# Edits to a minibinder against Redoxin from Dikarya

The target is Redoxin, from Dikarya: MADLIHKLKHGGGHIKEGSALKSGILLKENNPEQGTIKLGDLVGRNLIIGIPGAFTPPCSSHVPGYVQHYDAFVQKGIKDIYVVAVNDAFVTMAWKEKLGASASQVHFLADDDGSFTSEVGMLFDAKGLLGNKRSKRYVLVVDDGIVKHVFVESEVANVEVTKAENVLGKI

The starting binder, a 71-residue minibinder: SRELLRDYQRQLRELFMAFAIVMAEFAEDIARAEARGDQRAVRNLLEQVEESTITFFQELRKIVMNYLRNQ

In silico complex, binder last:
Amino acid sequence: MADLIHKLKHGGGHIKEGSALKSGILLKENNPEQGTIKLGDLVGRNLIIGIPGAFTPPCSSHVPGYVQHYDAFVQKGIKDIYVVAVNDAFVTMAWKEKLGASASQVHFLADDDGSFTSEVGMLFDAKGLLGNKRSKRYVLVVDDGIVKHVFVESEVANVEVTKAENVLGKI
Amino acid sequence: SRELLRDYQRQLRELFMAFAIVMAEFAEDIARAEARGDQRAVRNLLEQVEESTITFFQELRKIVMNYLRNQ
């Protein structure tokens, strides 16, 4: 049933402009045992950055752009920026520290069971490199839970349309 | 066999139920987009309804053809 709903909802693809994020899905930030963030319930215009995996070289070169440009995004009306990975929170917390981003206002979230990533249609099979299903590389611009812009890389290793400078220039 | 027929009927019921749920969710999203005057969102949602409907018929065809092939 759930797989059929997902296939029918996204037409075999991912979430589109105009769709609402599902309410109530909890993601983990600073507690590996307890979800505290509901991306579908956020107020204001927010960025959601999906990445294939913490610590990987492409993600570690991609995400710092959002940390560096945080104030520029705020000047364009972005309330907060959330990085989401299909990892446990032990990993995402350690990665934030490794990137030197502990003082950053950018949120690093663990979608450890992949529920959010599945709901937005962004799972892909990374078995060969990462051993399980992971997230495509994407950016959602979301206003009060409604998706306004979708940026998705054609190849998960590419940082082109989802690059912070590109997204900043198009919002 | 009787198991093949039961499984076929179950798959049909599940597909129709899933489609009804998805269409109701699109209806809610469209109503919200309309209430805020977001006509671009409405157009995009209507395109998604069309794509979902195409996917529904593709899945239906798969179920029917699989049943006929395995009789």

Every structure and every outcome below is a model's computed view of the interface; none of it has been measured at the bench.

Trial 1. The edits are F to H at position 19, F to N at position 56 and E to K at position 59. Together they are expected to make a weaker binder, so the starting design remains the parent. In the parent, F19 on helix 1 packs against the target's L8, F56 on helix 2 only grazes L8, and E59 on helix 2 packs on the target's K7 and forms a salt bridge with it. The prediction does not settle on a placement for the variant, so its new contacts can't be read. One likely factor is charge, since K59 would put a positive group where E59 met a lysine, but the three edits are not separated.

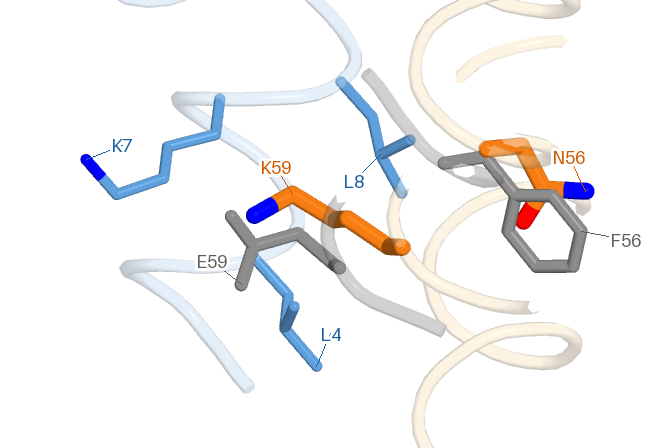
E to K at position 59 and F to N at position 56, near target residues L4, K7 and L8, with the old side chains in gray, the new ones in orange and the target in blue. Only one of the repeated predictions is pictured each time, with dashes for its possible hydrogen bonds; the text goes by what most predictions agree on, which may be fewer bonds.

Trial 2. The edit is N to S at position 44, on helix 2. It is expected to enhance affinity, and S44 enters the parent. N44 lies only at the edge of the target's E17, whereas the S44 side chain hydrogen-bonds to the backbone of E17. The small hydroxyl group probably suits this spot, where the target offers backbone to bond with.

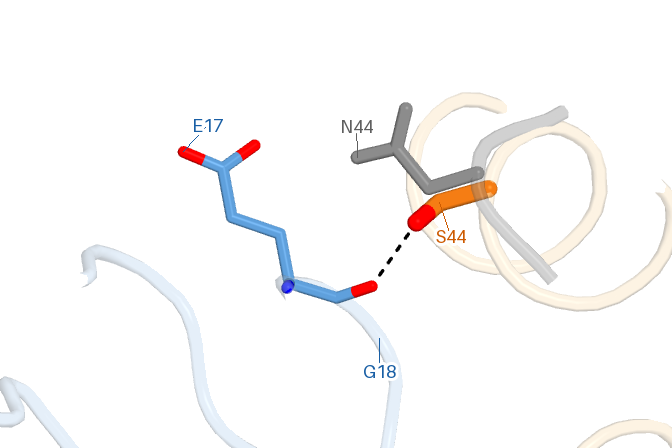
N to S at position 44, beside target residues E17 and G18.

Trial 3. The edit is T to L at position 55, on helix 2. It ranks about level with the parent and is not carried forward. T55 packs on the target's K7 and L8; L55 keeps L8, gives up K7 and reaches G11. One contact is exchanged for another, which may be why the prediction hardly moves.

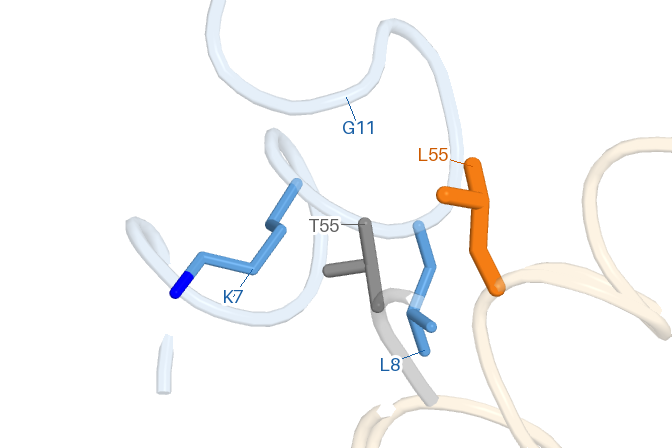
T to L at position 55, with target residues K7, L8 and G11.

Trial 4. The edit is F to Y at position 26, on helix 1. The variant is expected to bind about as well as the parent, which stays in place. F26 lightly touches the target's K9, and Y26 lightly touches L8 and K9, so the added hydroxyl finds no hydrogen bond here. Elsewhere the binder's E51 gains a salt bridge with the target's K16, and the binder's K62 no longer sits close to K7, a lysine of like charge. Neither change shows up in the ranking.

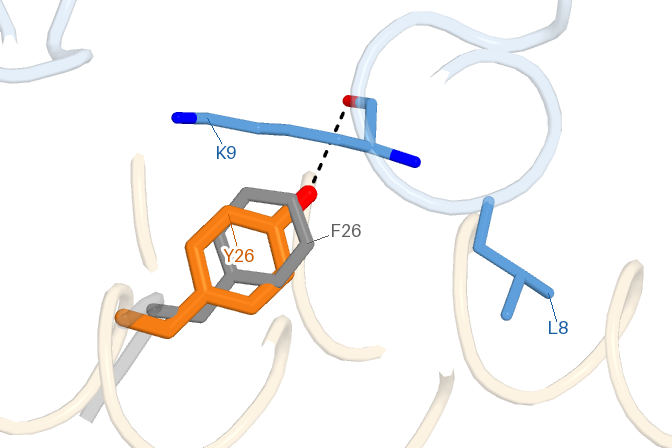
F to Y at position 26, near target residues L8 and K9.

Trial 5. The edit is E to I at position 59, on helix 2. No real change in affinity is expected, and the parent keeps E59. The glutamate packs on the target's K7 and pairs with its charge; the isoleucine drops both contacts and packs on L4 instead. The new nonpolar contact may roughly pay for the lost salt bridge. The binder's K62 also moves out of K7's neighborhood.

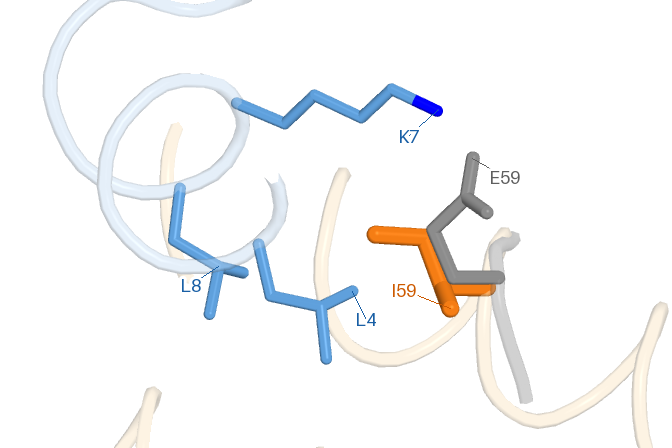
E to I at position 59, with target residues L4, K7 and L8.

Trial 6. The edit is D to S at position 38, in the loop between the helices. It ranks much the same as the parent and is set aside. D38 forms a salt bridge with the target's K148, while S38 holds no lasting contact with the target. The binder also shifts on the surface: D29 moves from the target's A20 to K22, R32 gains a hydrogen bond to the backbone of S23, R36 leaves I146, and S44 loses its bond to the backbone of E17. With gains and losses mixed, the salt bridge at position 38 looks dispensable in this setting.

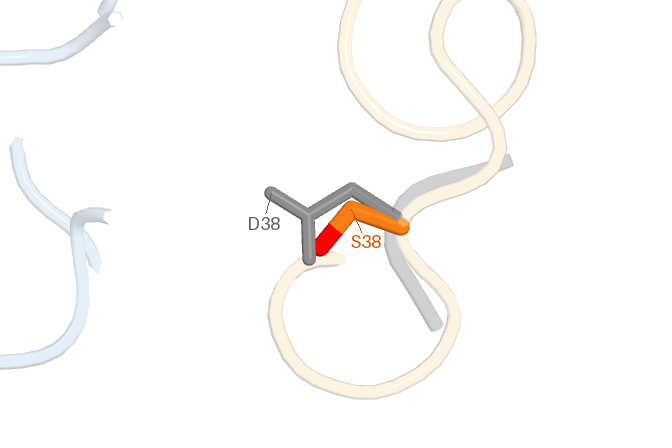
D to S at position 38, with the old binder laid onto the new pose and no target residue close enough to be drawn.

Trial 7. The edits are F to H at position 19, E to Q at position 25 and Q to M at position 48. The variant is expected to be a far weaker binder, and the parent stands. In the parent, F19 packs on the target's L8. E25, on helix 1, has a salt bridge with K9, though the target's acidic E119 is also close. Q48, on helix 2, packs on K16 and hydrogen-bonds to S19 and to the backbone of E17. The model gives no dependable placement for the variant. Methionine cannot replace the hydrogen bonds of Q48, which may contribute, but the trial does not divide the blame.

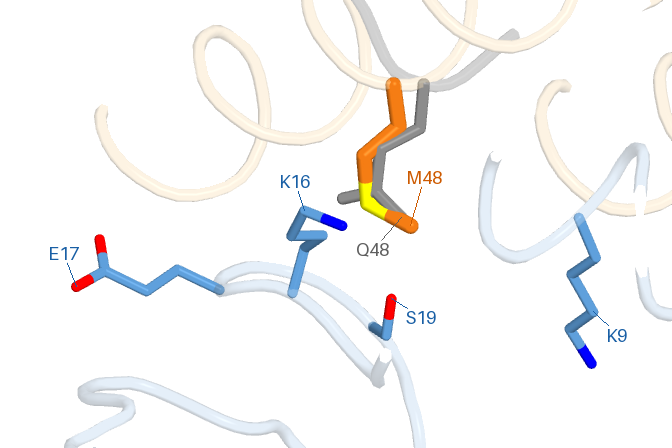
Q to M at position 48, near target residues K9, K16, E17 and S19.

Trial 8. The edits are I to M at position 21, R to E at position 36 and S to L at position 44. The set ranks about even with the parent and goes no further. M21 packs on the target's I5 just as I21 does. R36, near the end of helix 1, packs on I146 with K148's like charge nearby, and E36 turns that into a salt bridge with K148. L44 packs on E17 where S44 hydrogen-bonds to its backbone. The better charge match at position 36 may be offset by the polar contact lost at position 44, though only the sum is seen.

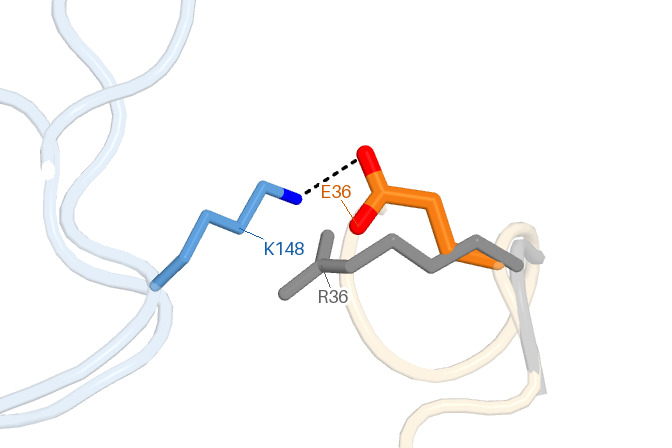
R to E at position 36, beside target residue K148, with the old binder laid onto the new pose.

Trial 9. The edits are E to L at position 25, D to E at position 29 and T to V at position 55. Together they are expected to enhance affinity, and all three enter the parent. L25 gives up the salt bridge with the target's K9 and finds no steady partner. E29, on helix 1, only brushes S19 and A20, where D29 packs on A20 and hydrogen-bonds to its backbone. V55 keeps T55's packing on K7 and L8 and adds G11. The nonpolar valine is a plausible source of the gain, but this trial cannot isolate it.

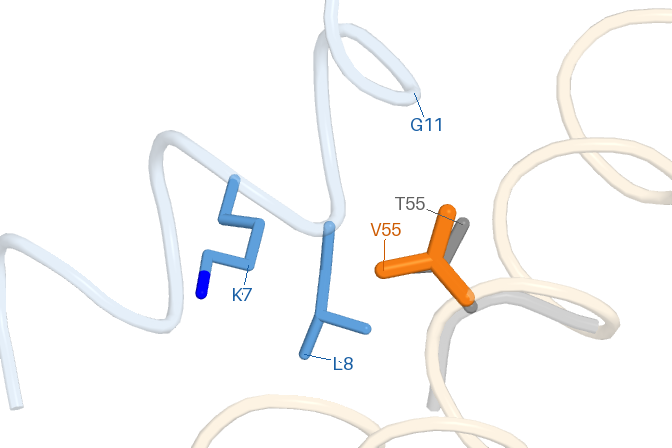
T to V at position 55, with target residues K7, L8 and G11.

Trial 10. The edit is V to L at position 55. It is expected to reduce affinity greatly, so V55 stays. L55 still packs on the target's L8 and G11 but leaves K7, and the binder's E59 stops packing on K7 too. New contacts appear elsewhere, including a salt bridge from E29 to K9, yet they do not rescue the ranking. The larger side chain may fit less well here, although leucine in place of threonine was neutral in the earlier parent.

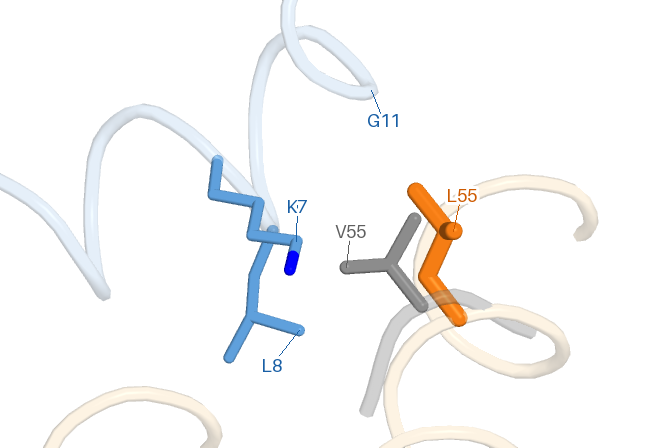
V to L at position 55, near target residues K7, L8 and G11.

Trial 11. The edit is E to R at position 51, on helix 2. It ranks better, and R51 joins the parent. E51 sits at the fringe of the target's K16, and R51 at the fringe of G11. Contacts this slight do not explain the improvement.

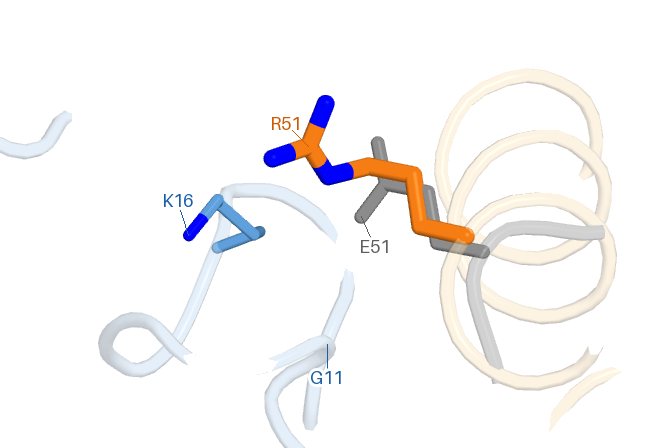
E to R at position 51, with target residues G11 and K16.

Trial 12. The edit is F to Y at position 26, tried now in the newer parent. This time it is expected to make a stronger binder, and Y26 is carried forward. F26 packs on the target's K9; the Y26 side chain hydrogen-bonds to the backbone of H10 and G11. That probably explains the difference from the earlier, neutral attempt, in which the hydroxyl found no such bond. The binder's E29 and S52 also gain hydrogen bonds, to the backbone of A20 and G11 respectively, while Q48 loses its bond to the backbone of E17.

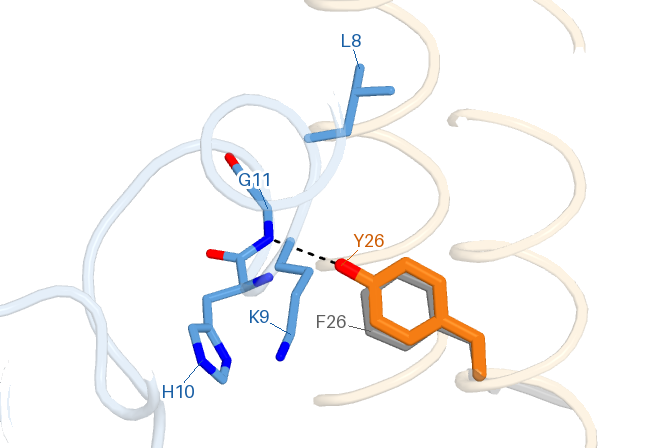
F to Y at position 26, beside target residues L8, K9, H10 and G11.

Trial 13. The edit is V to L at position 55, repeated in the current parent. Again the variant is expected to be a much weaker binder, and V55 is kept. L55 packs on the target's L8 and G11 but not K7, and the binder's S52 loses its hydrogen bond to the backbone of G11. The added bulk may disturb the neighboring contacts.

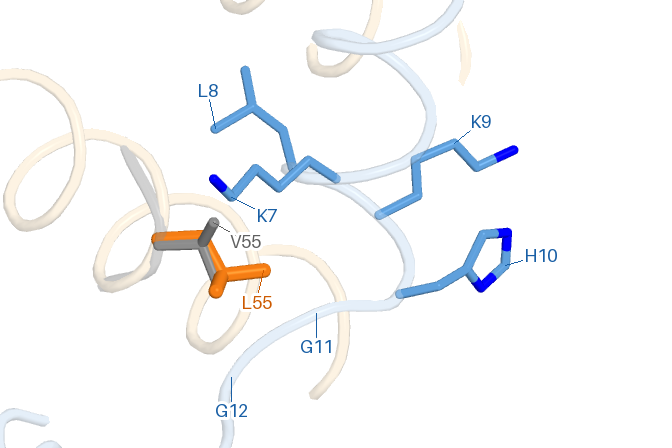
V to L at position 55, near target residues K7, L8, K9, H10, G11 and G12, with the old binder laid onto the new pose.

Trial 14. The edit is V to T at position 55, which restores the starting residue. It ranks far worse, and the parent is unchanged. T55 packs on the target's K7 and L8 exactly as V55 does, but S52 again loses its bond to the backbone of G11. Threonine is more polar than valine, which may suit this nonpolar contact less well; the listed contacts alone hardly account for so large a drop.

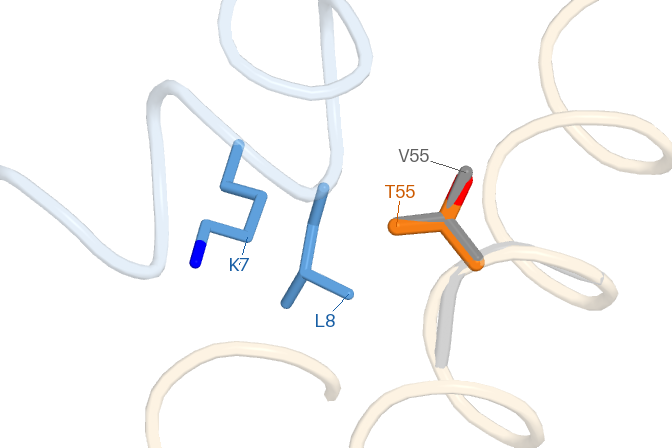
V to T at position 55, with target residues K7 and L8 and the old binder laid onto the new pose.

Trial 15. The edit is S to V at position 52, on helix 2. A large loss of affinity is expected, and S52 stays. The serine side chain hydrogen-bonds to the backbone of the target's L8 and G11. Valine has no hydroxyl and cannot make those bonds, which is the likely cause. The variant's own placement is too uncertain to describe.

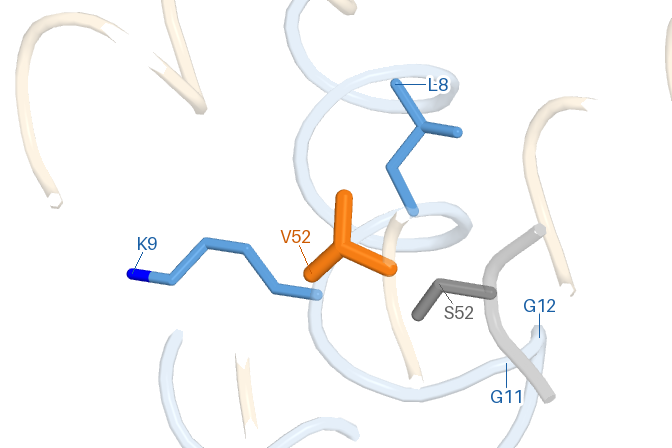
S to V at position 52, near target residues L8, K9, G11 and G12.

Trial 16. The edits are D to N at position 38, A to G at position 41 and R to E at position 51. The combination is expected to bind far more weakly, and the parent holds. D38 has a salt bridge with the target's K148, A41 on helix 2 packs on G18, and R51 packs on G11. No reliable placement emerges for the variant. Glycine tends to loosen a helix, so A41G may matter, but the three effects cannot be told apart.

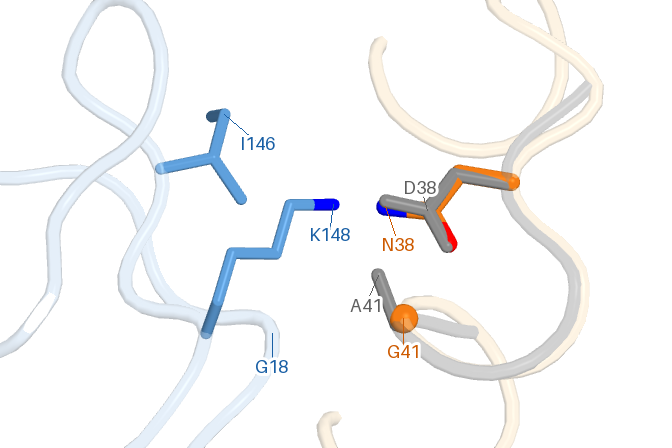
D to N at position 38 and A to G at position 41, near target residues G18, I146 and K148, with the variant laid onto the earlier design's pose.

Trial 17. The edits are L to D at position 25 and L to F at position 45. The pair ranks better and becomes part of the design. L25 has no steady partner, whereas D25 forms salt bridges with the target's K9 and K22. On helix 2, L45 only skims G18 and S19, while F45 packs on A20. The pose shifts as well: E29 now packs on K22 and hydrogen-bonds to S23 and its backbone, while Y26 loses its bonds to the backbone of H10 and G11. An acid between two lysines is a sensible reason for a gain, but F45 may share the credit.

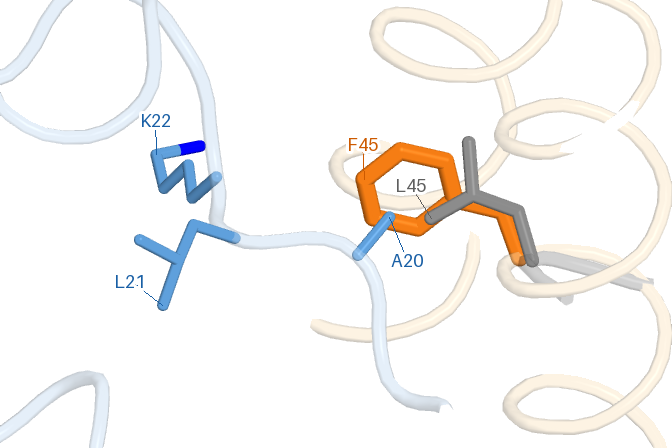
L to F at position 45, beside target residues A20, L21 and K22, with the old binder laid onto the new pose.

The design that leaves trial 17 is the best of the run, and is expected to be a far stronger binder than the starting one. It differs from the start at positions 25, 26, 29, 44, 45, 51 and 55.

The final binder: SRELLRDYQRQLRELFMAFAIVMADYAEEIARAEARGDQRAVRSFLEQVERSTIVFFQELRKIVMNYLRNQ

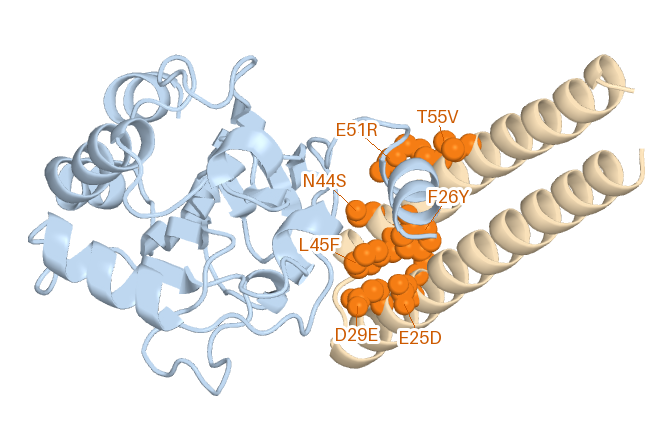
The whole final complex, with the target in pale blue, the binder in pale orange and the side chains that differ from the start as orange spheres.

What the predictions favor for this target is a nonpolar core ringed by acids and small hydrogen-bonding groups. On helix 1, M17, A18, F19, I21 and V22 cover the target's M1, L4, I5 and L8. Methionine at position 21 looks tolerable, while histidine at position 19 appears only in losing sets, never alone.

On helix 2, position 55 gives the clearest lesson: valine is favored over both leucine and threonine in the later designs, though threonine and leucine ranked alike early on. Position 52 calls for serine, with its bond to the target's backbone; valine there is strongly disfavored. Serine also suits position 44, and F45 adds packing on A20, though its own share of the gain is unproven.

The target's lysines favor acids opposite them: D25 and E29 near K9 and K22, and E59 near K7. These are preferences rather than rules, since isoleucine at position 59 is neutral and leucine at position 25 came in with a winning set. The salt bridge from D38 to K148 seems optional. R51 helps for reasons the contacts do not show, and Y26 helped when it was introduced, although its hydrogen bonds are absent from the final pose.

The things to avoid are extra bulk or polarity at position 55, loss of the hydroxyl at position 52 and, more tentatively, a positive charge at position 59 facing K7.